# Point mutations in a 90-residue minibinder against a KilA-N domain protein

The target is a KilA-N DNA-binding domain-containing protein from an unclassified member of the Elusimicrobiota.

Target sequence: MEKYKYISFEGKRIRVYWLRGEYCVIDKDLAEFFSITKKYLLFTASINKERFSEFDVFLINDIEYHKIKKHNNMLLSGVRRKIYAFNLKGIITIAQRTLKSEIAAKLSIWVIRTVVNNENFDIFELLRSGGTADILKET

Starting binder sequence: MTLEEFLEKIEAKGRTLSPEMQEVLSKLEAVVDGEEPEPLTPKEKNKKQAELVVRYFELKLEYIEAGDTEQIENIKDVKDFILELLERNR

A model of the two together, with the target as the first chain:
Amino acid sequence: MEKYKYISFEGKRIRVYWLRGEYCVIDKDLAEFFSITKKYLLFTASINKERFSEFDVFLINDIEYHKIKKHNNMLLSGVRRKIYAFNLKGIITIAQRTLKSEIAAKLSIWVIRTVVNNENFDIFELLRSGGTADILKET
Amino acid sequence: MTLEEFLEKIEAKGRTLSPEMQEVLSKLEAVVDGEEPEPLTPKEKNKKQAELVVRYFELKLEYIEAGDTEQIENIKDVKDFILELLERNR
């Protein structure tokens, strides 16, 4: 039954799914967590596409869509919607492109601590993928 | 570049790096260069490096909250140096 879980950060909860061997967050939930629109989130991801691997941001497939719909307990329209998912590296990357430097730093700390004991990860890539966010915010 | 050379670069810009950040960078350089008392496995090394990167972010938060503009101005240079250190062992 534990195919997703809620985790808390800065007084907000976010739903985390196990997809493709990683913890992931779907776009609408991530946008709500960041207090931004889904359109802004996905636009920002698209213009920063080179900063993501194919595993960091991806379109969920039909099997994954069915699992998410079932566990949401929400009635969805009869029309299937495109849903993008972000893994933890993808979340750090997009956060540094959409959030103030302070909030992005807090999220980076939280993600690093979450993965350091439980997963193989590359700290260089995590730090590098978020590295230009401060420069972009100057403009 | 060495930590000493990095500190000289910061001083050339008319700034100083806080003692707490210098300690983070010194420890990270030691881990990267294999100067620990005992050899570390790749997993242990990655974990120590990650913990030091967490310390960097914690200090960054302190500087932002305190409005310490000098240390805030150092943050990009520190990040670039940390990336250089981490890349050394890839």

The structures described here are computed models, and every effect on binding comes from a computational score of the interface, not from an experiment.

1. The first variant carried a single mutation, Leu83Tyr, in helix 4 of the binder. It came out behind the starting design in the prediction, so Leu83 was kept. The change replaced an aliphatic side chain with a larger aromatic one bearing a hydroxyl group. Neither the starting design nor the variant was placed on the target with any confidence, so there were no dependable contacts to compare, and the models do not explain the drop.

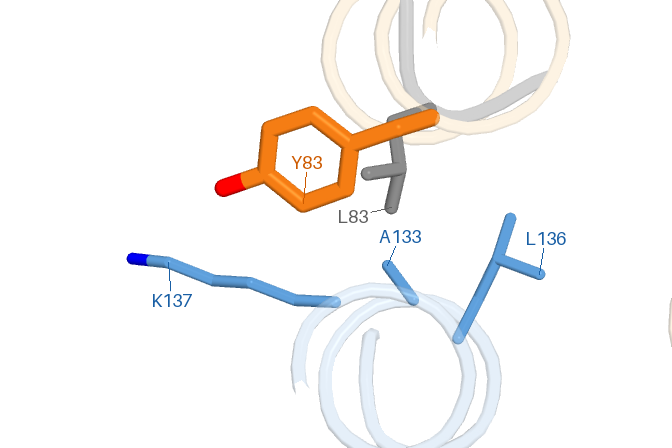
Close-up of Leu83Tyr with the old binder laid onto the new pose, showing the old side chain in gray, the new one in orange and target residues Ala133, Leu136 and Lys137 in blue. Each close-up shows one of several predicted models, with close polar atoms joined by dashes; a bond that most other predictions lack is treated as absent in the text.

2. The second variant joined two mutations, Val54Trp/Ile82Leu, the first in helix 3 and the second in helix 4. Predicted affinity fell relative to the starting design, and both original residues stayed. Val54Trp exchanged a small aliphatic side chain for the bulkiest aromatic one, while Ile82Leu only changed the shape of a side chain of equal size. The difference in scale might suggest that the tryptophan mattered more, but the two were never separated. The binder's position on the target was again uncertain both before and after, so the contacts offer no explanation.

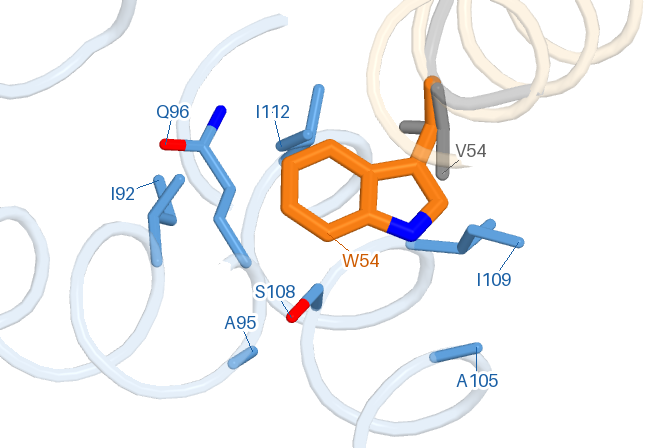
Close-up of Val54Trp with the old binder laid onto the new pose, near target residues Ile92, Ala95, Gln96, Ala105, Ser108, Ile109 and Ile112.

3. Next came Val53Trp/Leu61Arg, with both mutations in helix 3. This variant also finished behind the starting design in the prediction and was set aside. One mutation added aromatic bulk; the other put a positive charge where there had been a greasy side chain. Either could have been harmful, and the pair cannot say which. As the modelled placement remained unreliable, no contact can be named as lost.

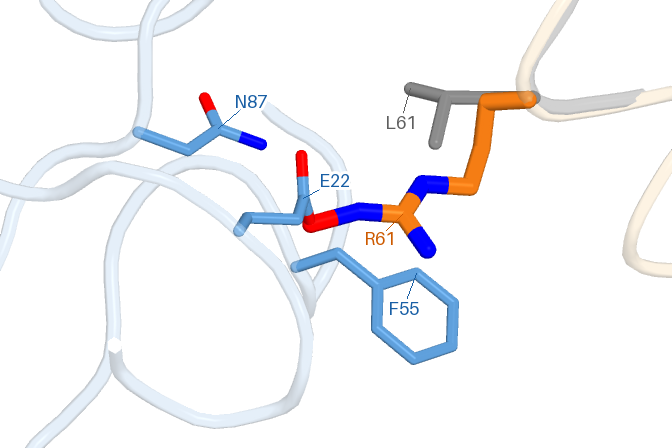
Close-up of Leu61Arg with the old binder laid onto the new pose, near target residues Glu22, Phe55 and Asn87.

4. The fourth variant combined Gln49Asn in helix 3 with Leu83Ile in helix 4. Predicted affinity rose by a large margin, and both mutations were carried forward into the working design. The binder now had a confident placement on the target. In it, Ile83 packed against the target's Leu127, a natural match between two aliphatic side chains, whereas Asn49 made only slight contact with the target's Ile123. That might point to Ile83 as the more useful change, but the two mutations arrived together and neither can be given the credit. Nor can the old contacts be compared with the new, because the starting design had no trustworthy placement.

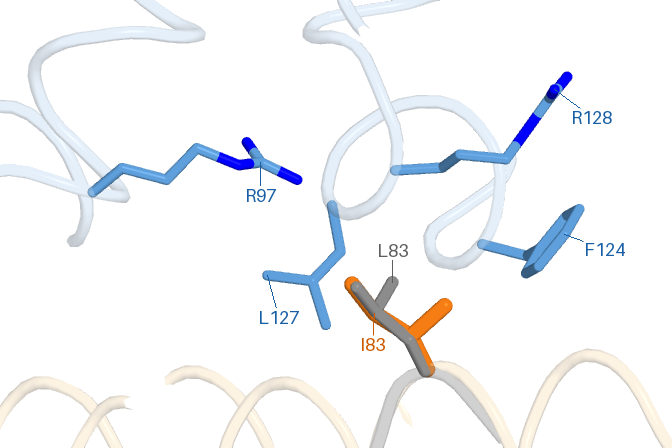
Close-up of Leu83Ile with the old binder laid onto the new pose, near target residues Arg97, Phe124, Leu127 and Arg128.

5. Glu87Phe, in helix 4, was tried on the new working design. It came out far behind in the prediction, and Glu87 stayed. In the working design, Glu87 lay against the target's Phe124. A phenylalanine might seem a good partner for another aromatic ring, yet the variant lost its confident placement altogether. The mutation removed a negative charge and added bulk, and one or both of these probably did the damage.

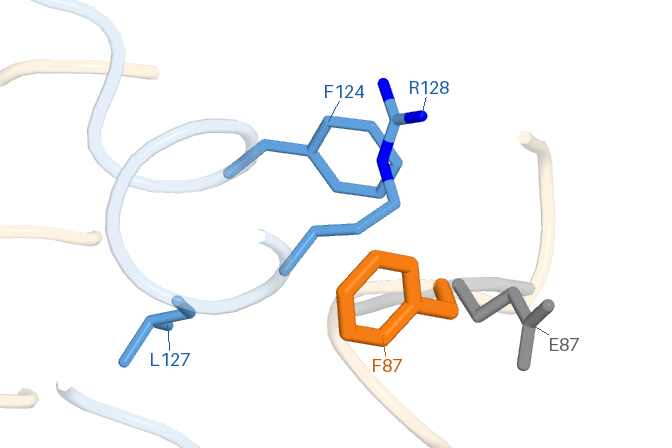
Close-up of Glu87Phe, near target residues Phe124, Leu127 and Arg128.

6. Ala50Val, in helix 3, made a small side chain slightly larger. Predicted affinity fell steeply, and the alanine was retained. Ala50 had been packed against Phe121 and Ile123 of the target, and with valine there the model no longer placed the binder confidently. Both residues are nonpolar, so polarity is an unlikely cause; the likelier inference is that there was little room for extra bulk.

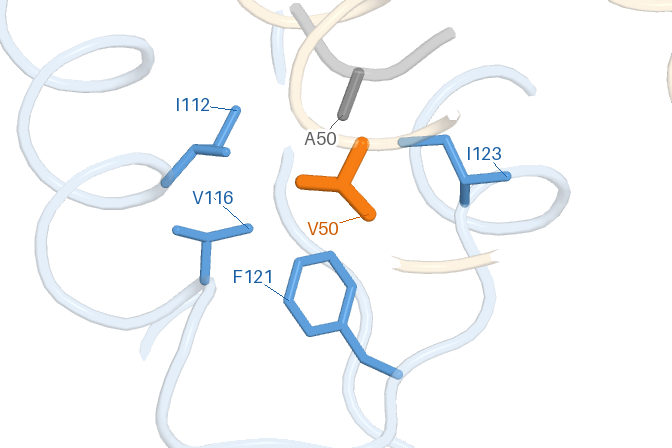
Close-up of Ala50Val, near target residues Ile112, Val116, Phe121 and Ile123.

7. Ile64Thr, also in helix 3, put a hydroxyl-bearing side chain in place of a fully aliphatic one. The variant fell far behind the working design in the prediction, so Ile64 remained. The isoleucine had rested against Leu99 and Lys100, in a loop of the target. Threonine is smaller and more polar, and probably offered less greasy surface to Leu99. The confident placement vanished with the change.

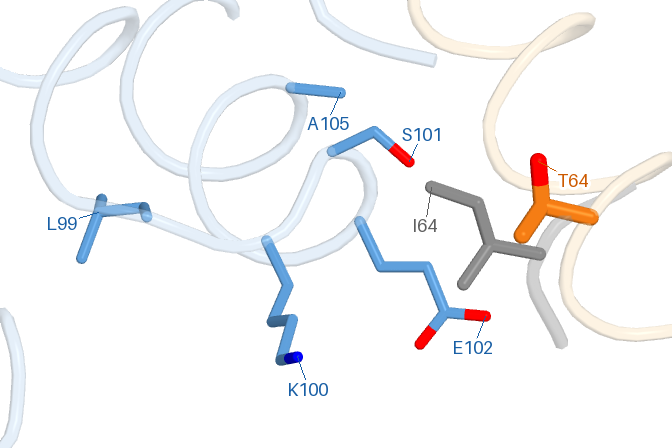
Close-up of Ile64Thr, near target residues Leu99, Lys100, Ser101, Glu102 and Ala105.

8. Arg90Tyr altered the last residue of the binder, in the loop after helix 4. Predicted affinity dropped sharply, and the arginine was kept. Arg90 had formed salt bridges with the target's Asp122 and Glu125 while packing against Phe124. Tyr90 still packed against Phe124 and made a hydrogen bond to Asp122, but it carried no positive charge to pair with the two acids. Losing that charge is the most likely reason for the fall.

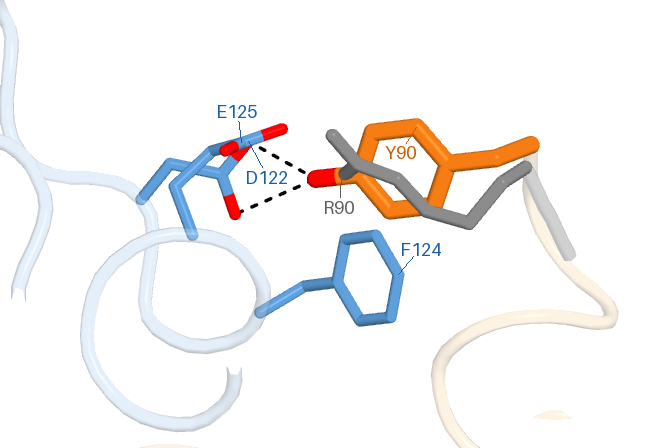
Close-up of Arg90Tyr, near target residues Asp122, Phe124 and Glu125.

9. Lys79Leu replaced a positively charged residue in helix 4 with an aliphatic one. It came out clearly ahead in the prediction and became part of the working design, joining Asn49 and Ile83. Lys79 had packed against the target's Arg97 despite sharing its charge. Leu79 packed against Gln96, Arg97 and Leu127, so the gain probably came from relieving some repulsion and adding greasy contact. Nearby, the binder's Asp80 now formed salt bridges with the target's Arg51 and Arg97. There were costs as well: Lys76 of the binder came close to Arg97, another pairing of like charges, and Arg90 lost its salt bridge with Glu125 while keeping the one with Asp122.

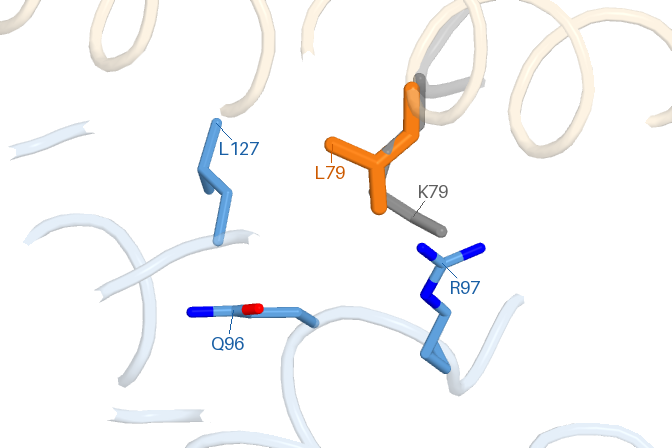
Close-up of Lys79Leu, near target residues Gln96, Arg97 and Leu127.

10. Glu38Lys reversed a charge in the loop before helix 3. Predicted affinity was essentially unchanged, and the working design kept Glu38. Neither side chain had a steady contact with the target, which fits the lack of effect.

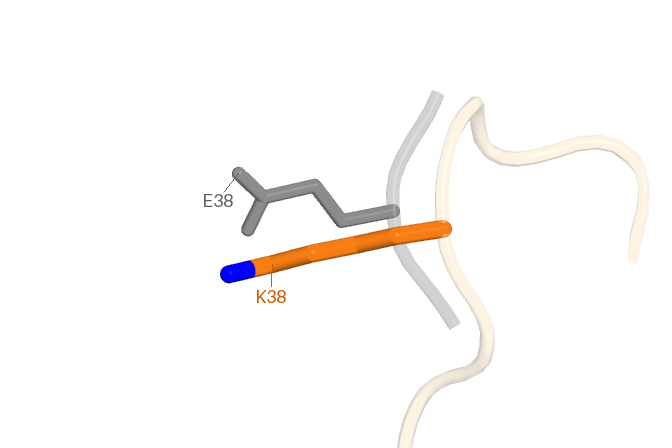
Close-up of Glu38Lys, with no target residue close enough to be drawn.

11. Lys76Asp/Leu86Met changed two positions in helix 4. The variant was about level with the working design in the prediction, and neither mutation was adopted. On paper, the contacts looked better: Asp76 exchanged a like-charge approach to the target's Arg97 for a salt bridge and also packed against Leu99, while Met86 kept Leu86's contacts with Ile123 and Phe124 and added Leu127. The contacts do not explain why this brought no gain, and a benefit from one mutation could have been cancelled by the other.

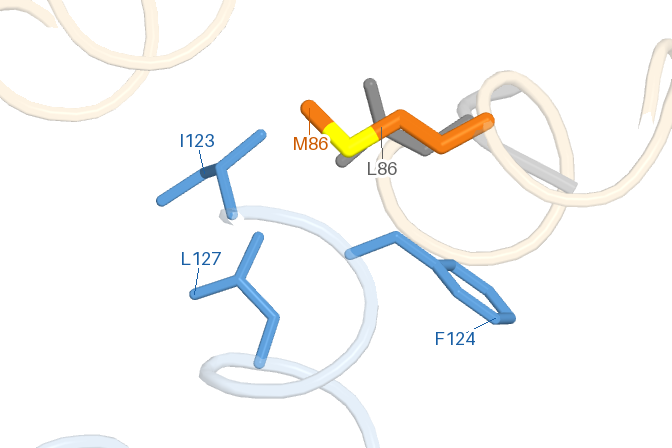
Close-up of Leu86Met, near target residues Ile123, Phe124 and Leu127.

12. Ile75Thr made a helix 4 side chain smaller and more polar. It left predicted affinity roughly where it was, and Ile75 stayed. The isoleucine had packed against the target's Leu99, whereas Thr75 only grazed it. Two neighbors on the binder, Ile72 and Lys76, now packed against Leu99, and Lys76 no longer sat close to Arg97. These shifts may have made up for the lost contact.

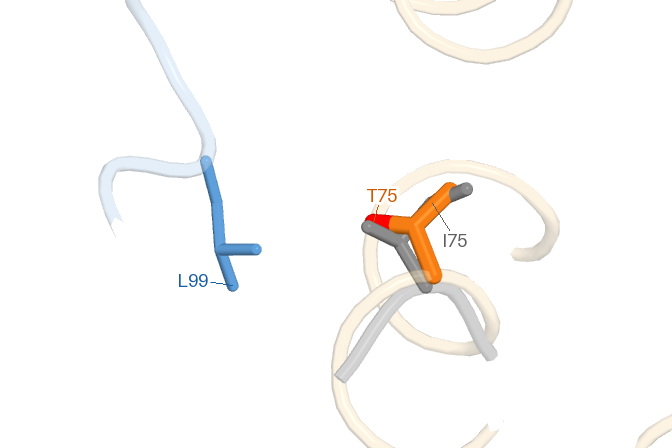
Close-up of Ile75Thr, near target residue Leu99.

13. Glu36Leu swapped an acidic residue for a greasy one, again in the loop before helix 3. The prediction scarcely moved, and Glu36 was retained. Like position 38, this one had no steady contact with the target before or after the change, so little effect would be expected.

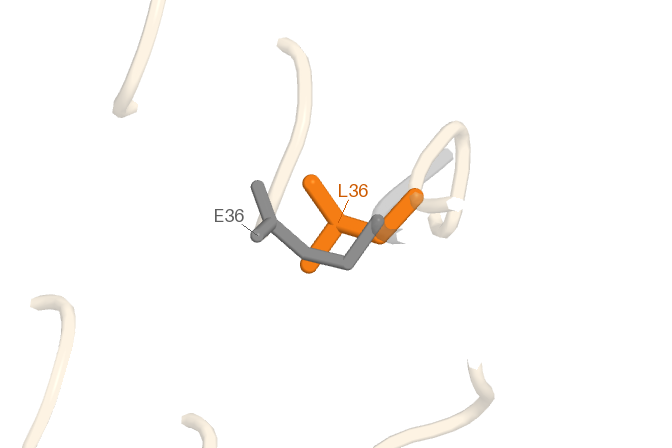
Close-up of Glu36Leu, with no target residue close enough to be drawn.

14. Lys47Tyr/Leu86Lys paired a mutation in helix 3 with one in helix 4. Predicted affinity fell a long way, and both original residues stayed. Lys47 had made a hydrogen bond to the target's Asn117, and Leu86 had packed against Ile123 and Phe124. The variant had no confident placement. Putting a charged lysine against those two greasy residues is a plausible cause, but the change at position 47 may have contributed too.

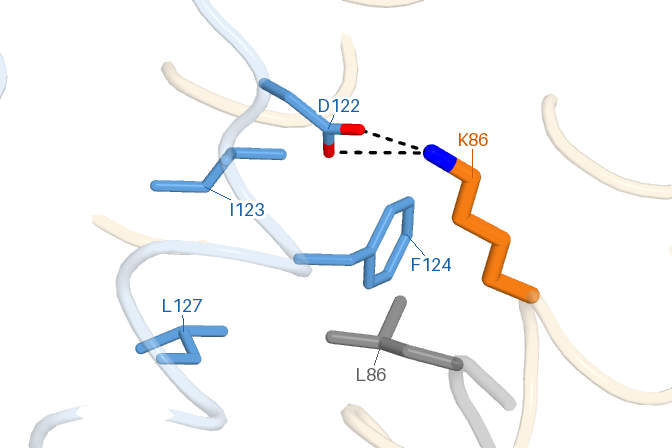
Close-up of Leu86Lys, near target residues Asp122, Ile123, Phe124 and Leu127.

15. Glu87Asp shortened an acidic side chain in helix 4 without removing its charge. The result was close to a tie with the working design in the prediction, and the glutamate stayed. Both residues packed against the target's Phe124. Keeping the negative charge and a modest size probably made this an easy exchange.

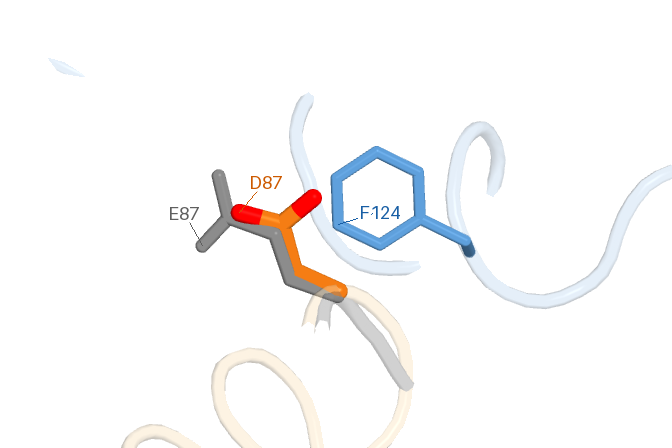
Close-up of Glu87Asp, near target residue Phe124.

16. Asn46Tyr/Leu86Val changed the start of helix 3 and the far part of helix 4. The variant came out far behind in the prediction, and neither mutation was kept. The side chain of Asn46 had hydrogen-bonded to the backbone of Phe121 and Ile123. Tyr46 bonded instead to the backbone of Val115 and packed against Val116, Phe121 and Ile123. Val86, smaller than leucine, held on to Phe124 but lost Ile123. Elsewhere, Ala50 lost its contact with Phe121, and Ile83 and Glu87 lost theirs with Phe124, although Asn49 gained Phe124 and Glu87 formed a salt bridge with Arg128. The contacts that disappeared may account for the fall, but not for how much each mutation contributed.

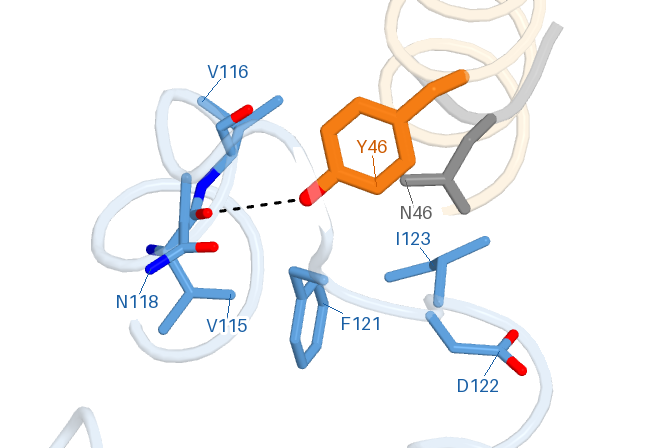
Close-up of Asn46Tyr, near target residues Val115, Val116, Asn118, Phe121, Asp122 and Ile123.

17. Ala50Met/Arg90Met placed methionine at two positions, one in helix 3 and one in the terminal loop. Predicted affinity fell sharply, and the working design kept Ala50 and Arg90. Met50 packed against Ile112, Val116 and Phe121 but lost Ile123. Met90 still touched Phe124, without the salt bridge to Asp122. Lys47 also lost its hydrogen bond to Asn117. The missing charge at position 90 and the added bulk at position 50 are both likely contributors, though this pair cannot separate them.

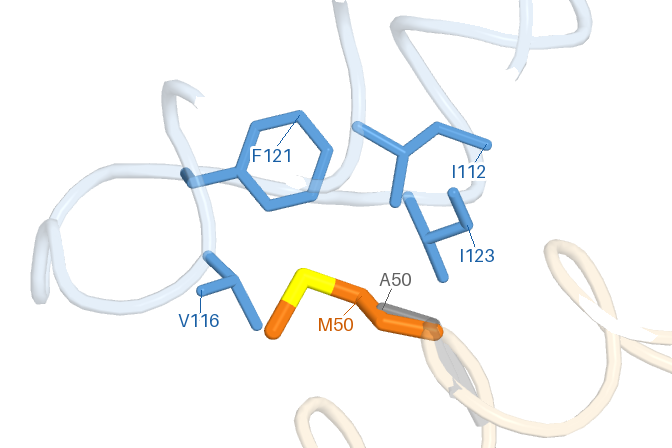
Close-up of Ala50Met, near target residues Ile112, Val116, Phe121 and Ile123.

The best design overall was therefore the starting binder with Gln49Asn, Leu83Ile and Lys79Leu, predicted to bind far better than the starting design.

Final binder sequence: MTLEEFLEKIEAKGRTLSPEMQEVLSKLEAVVDGEEPEPLTPKEKNKKNAELVVRYFELKLEYIEAGDTEQIENIKDVLDFIIELLERNR

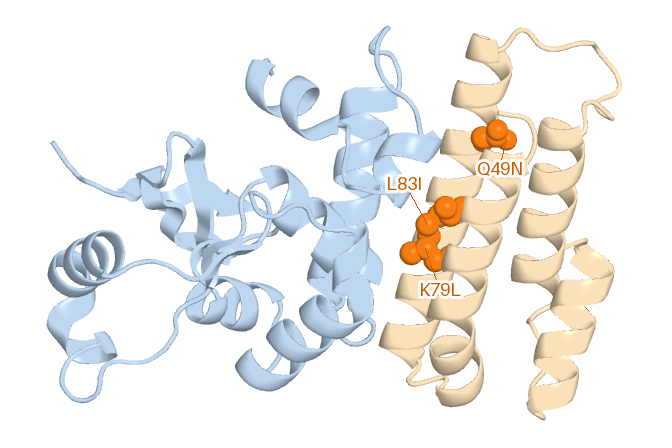
The whole final complex, with the target in pale blue, the binder in pale orange and the side chains that differ from the start as orange spheres.

## What this target wants from a binder

The predictions favor a two-helix interface with a greasy center and charged pairs around it. In helix 3, Val53, Val54, Phe57, Leu61 and Ile64 cover a surface that includes the target's Ile112, Leu127, Ala105 and Leu99. Of these, only Ile64 was tested once the placement was confident, and it appears to need an aliphatic side chain. Phe57 was never varied. Position 50 favors a small residue: valine alone was predicted to be much worse, and methionine did no better in a pair.

In helix 4, position 79 favors leucine over lysine, next to the target's Arg97 and Leu127. Isoleucine suits position 83, though its benefit was never separated from that of Asn49. Position 86 seems to want a greasy side chain of good size, since methionine held level while valine and lysine fell behind, all in pairs. Position 75 looks tolerant.

Charge matters at the edges. Position 90 favors arginine, facing Asp122, and position 87 favors a compact acid. Asp80, paired with Arg51 and Arg97, and Glu58, paired with Arg113, look worth keeping, though neither was tested. Asn46 and Lys47 are best left alone until each is changed singly.

What to avoid is extra bulk at position 50, the loss of charge at positions 87 and 90, and polar replacements at position 64. Positions 36 and 38 lie away from the target, and changing them is expected to do little for binding.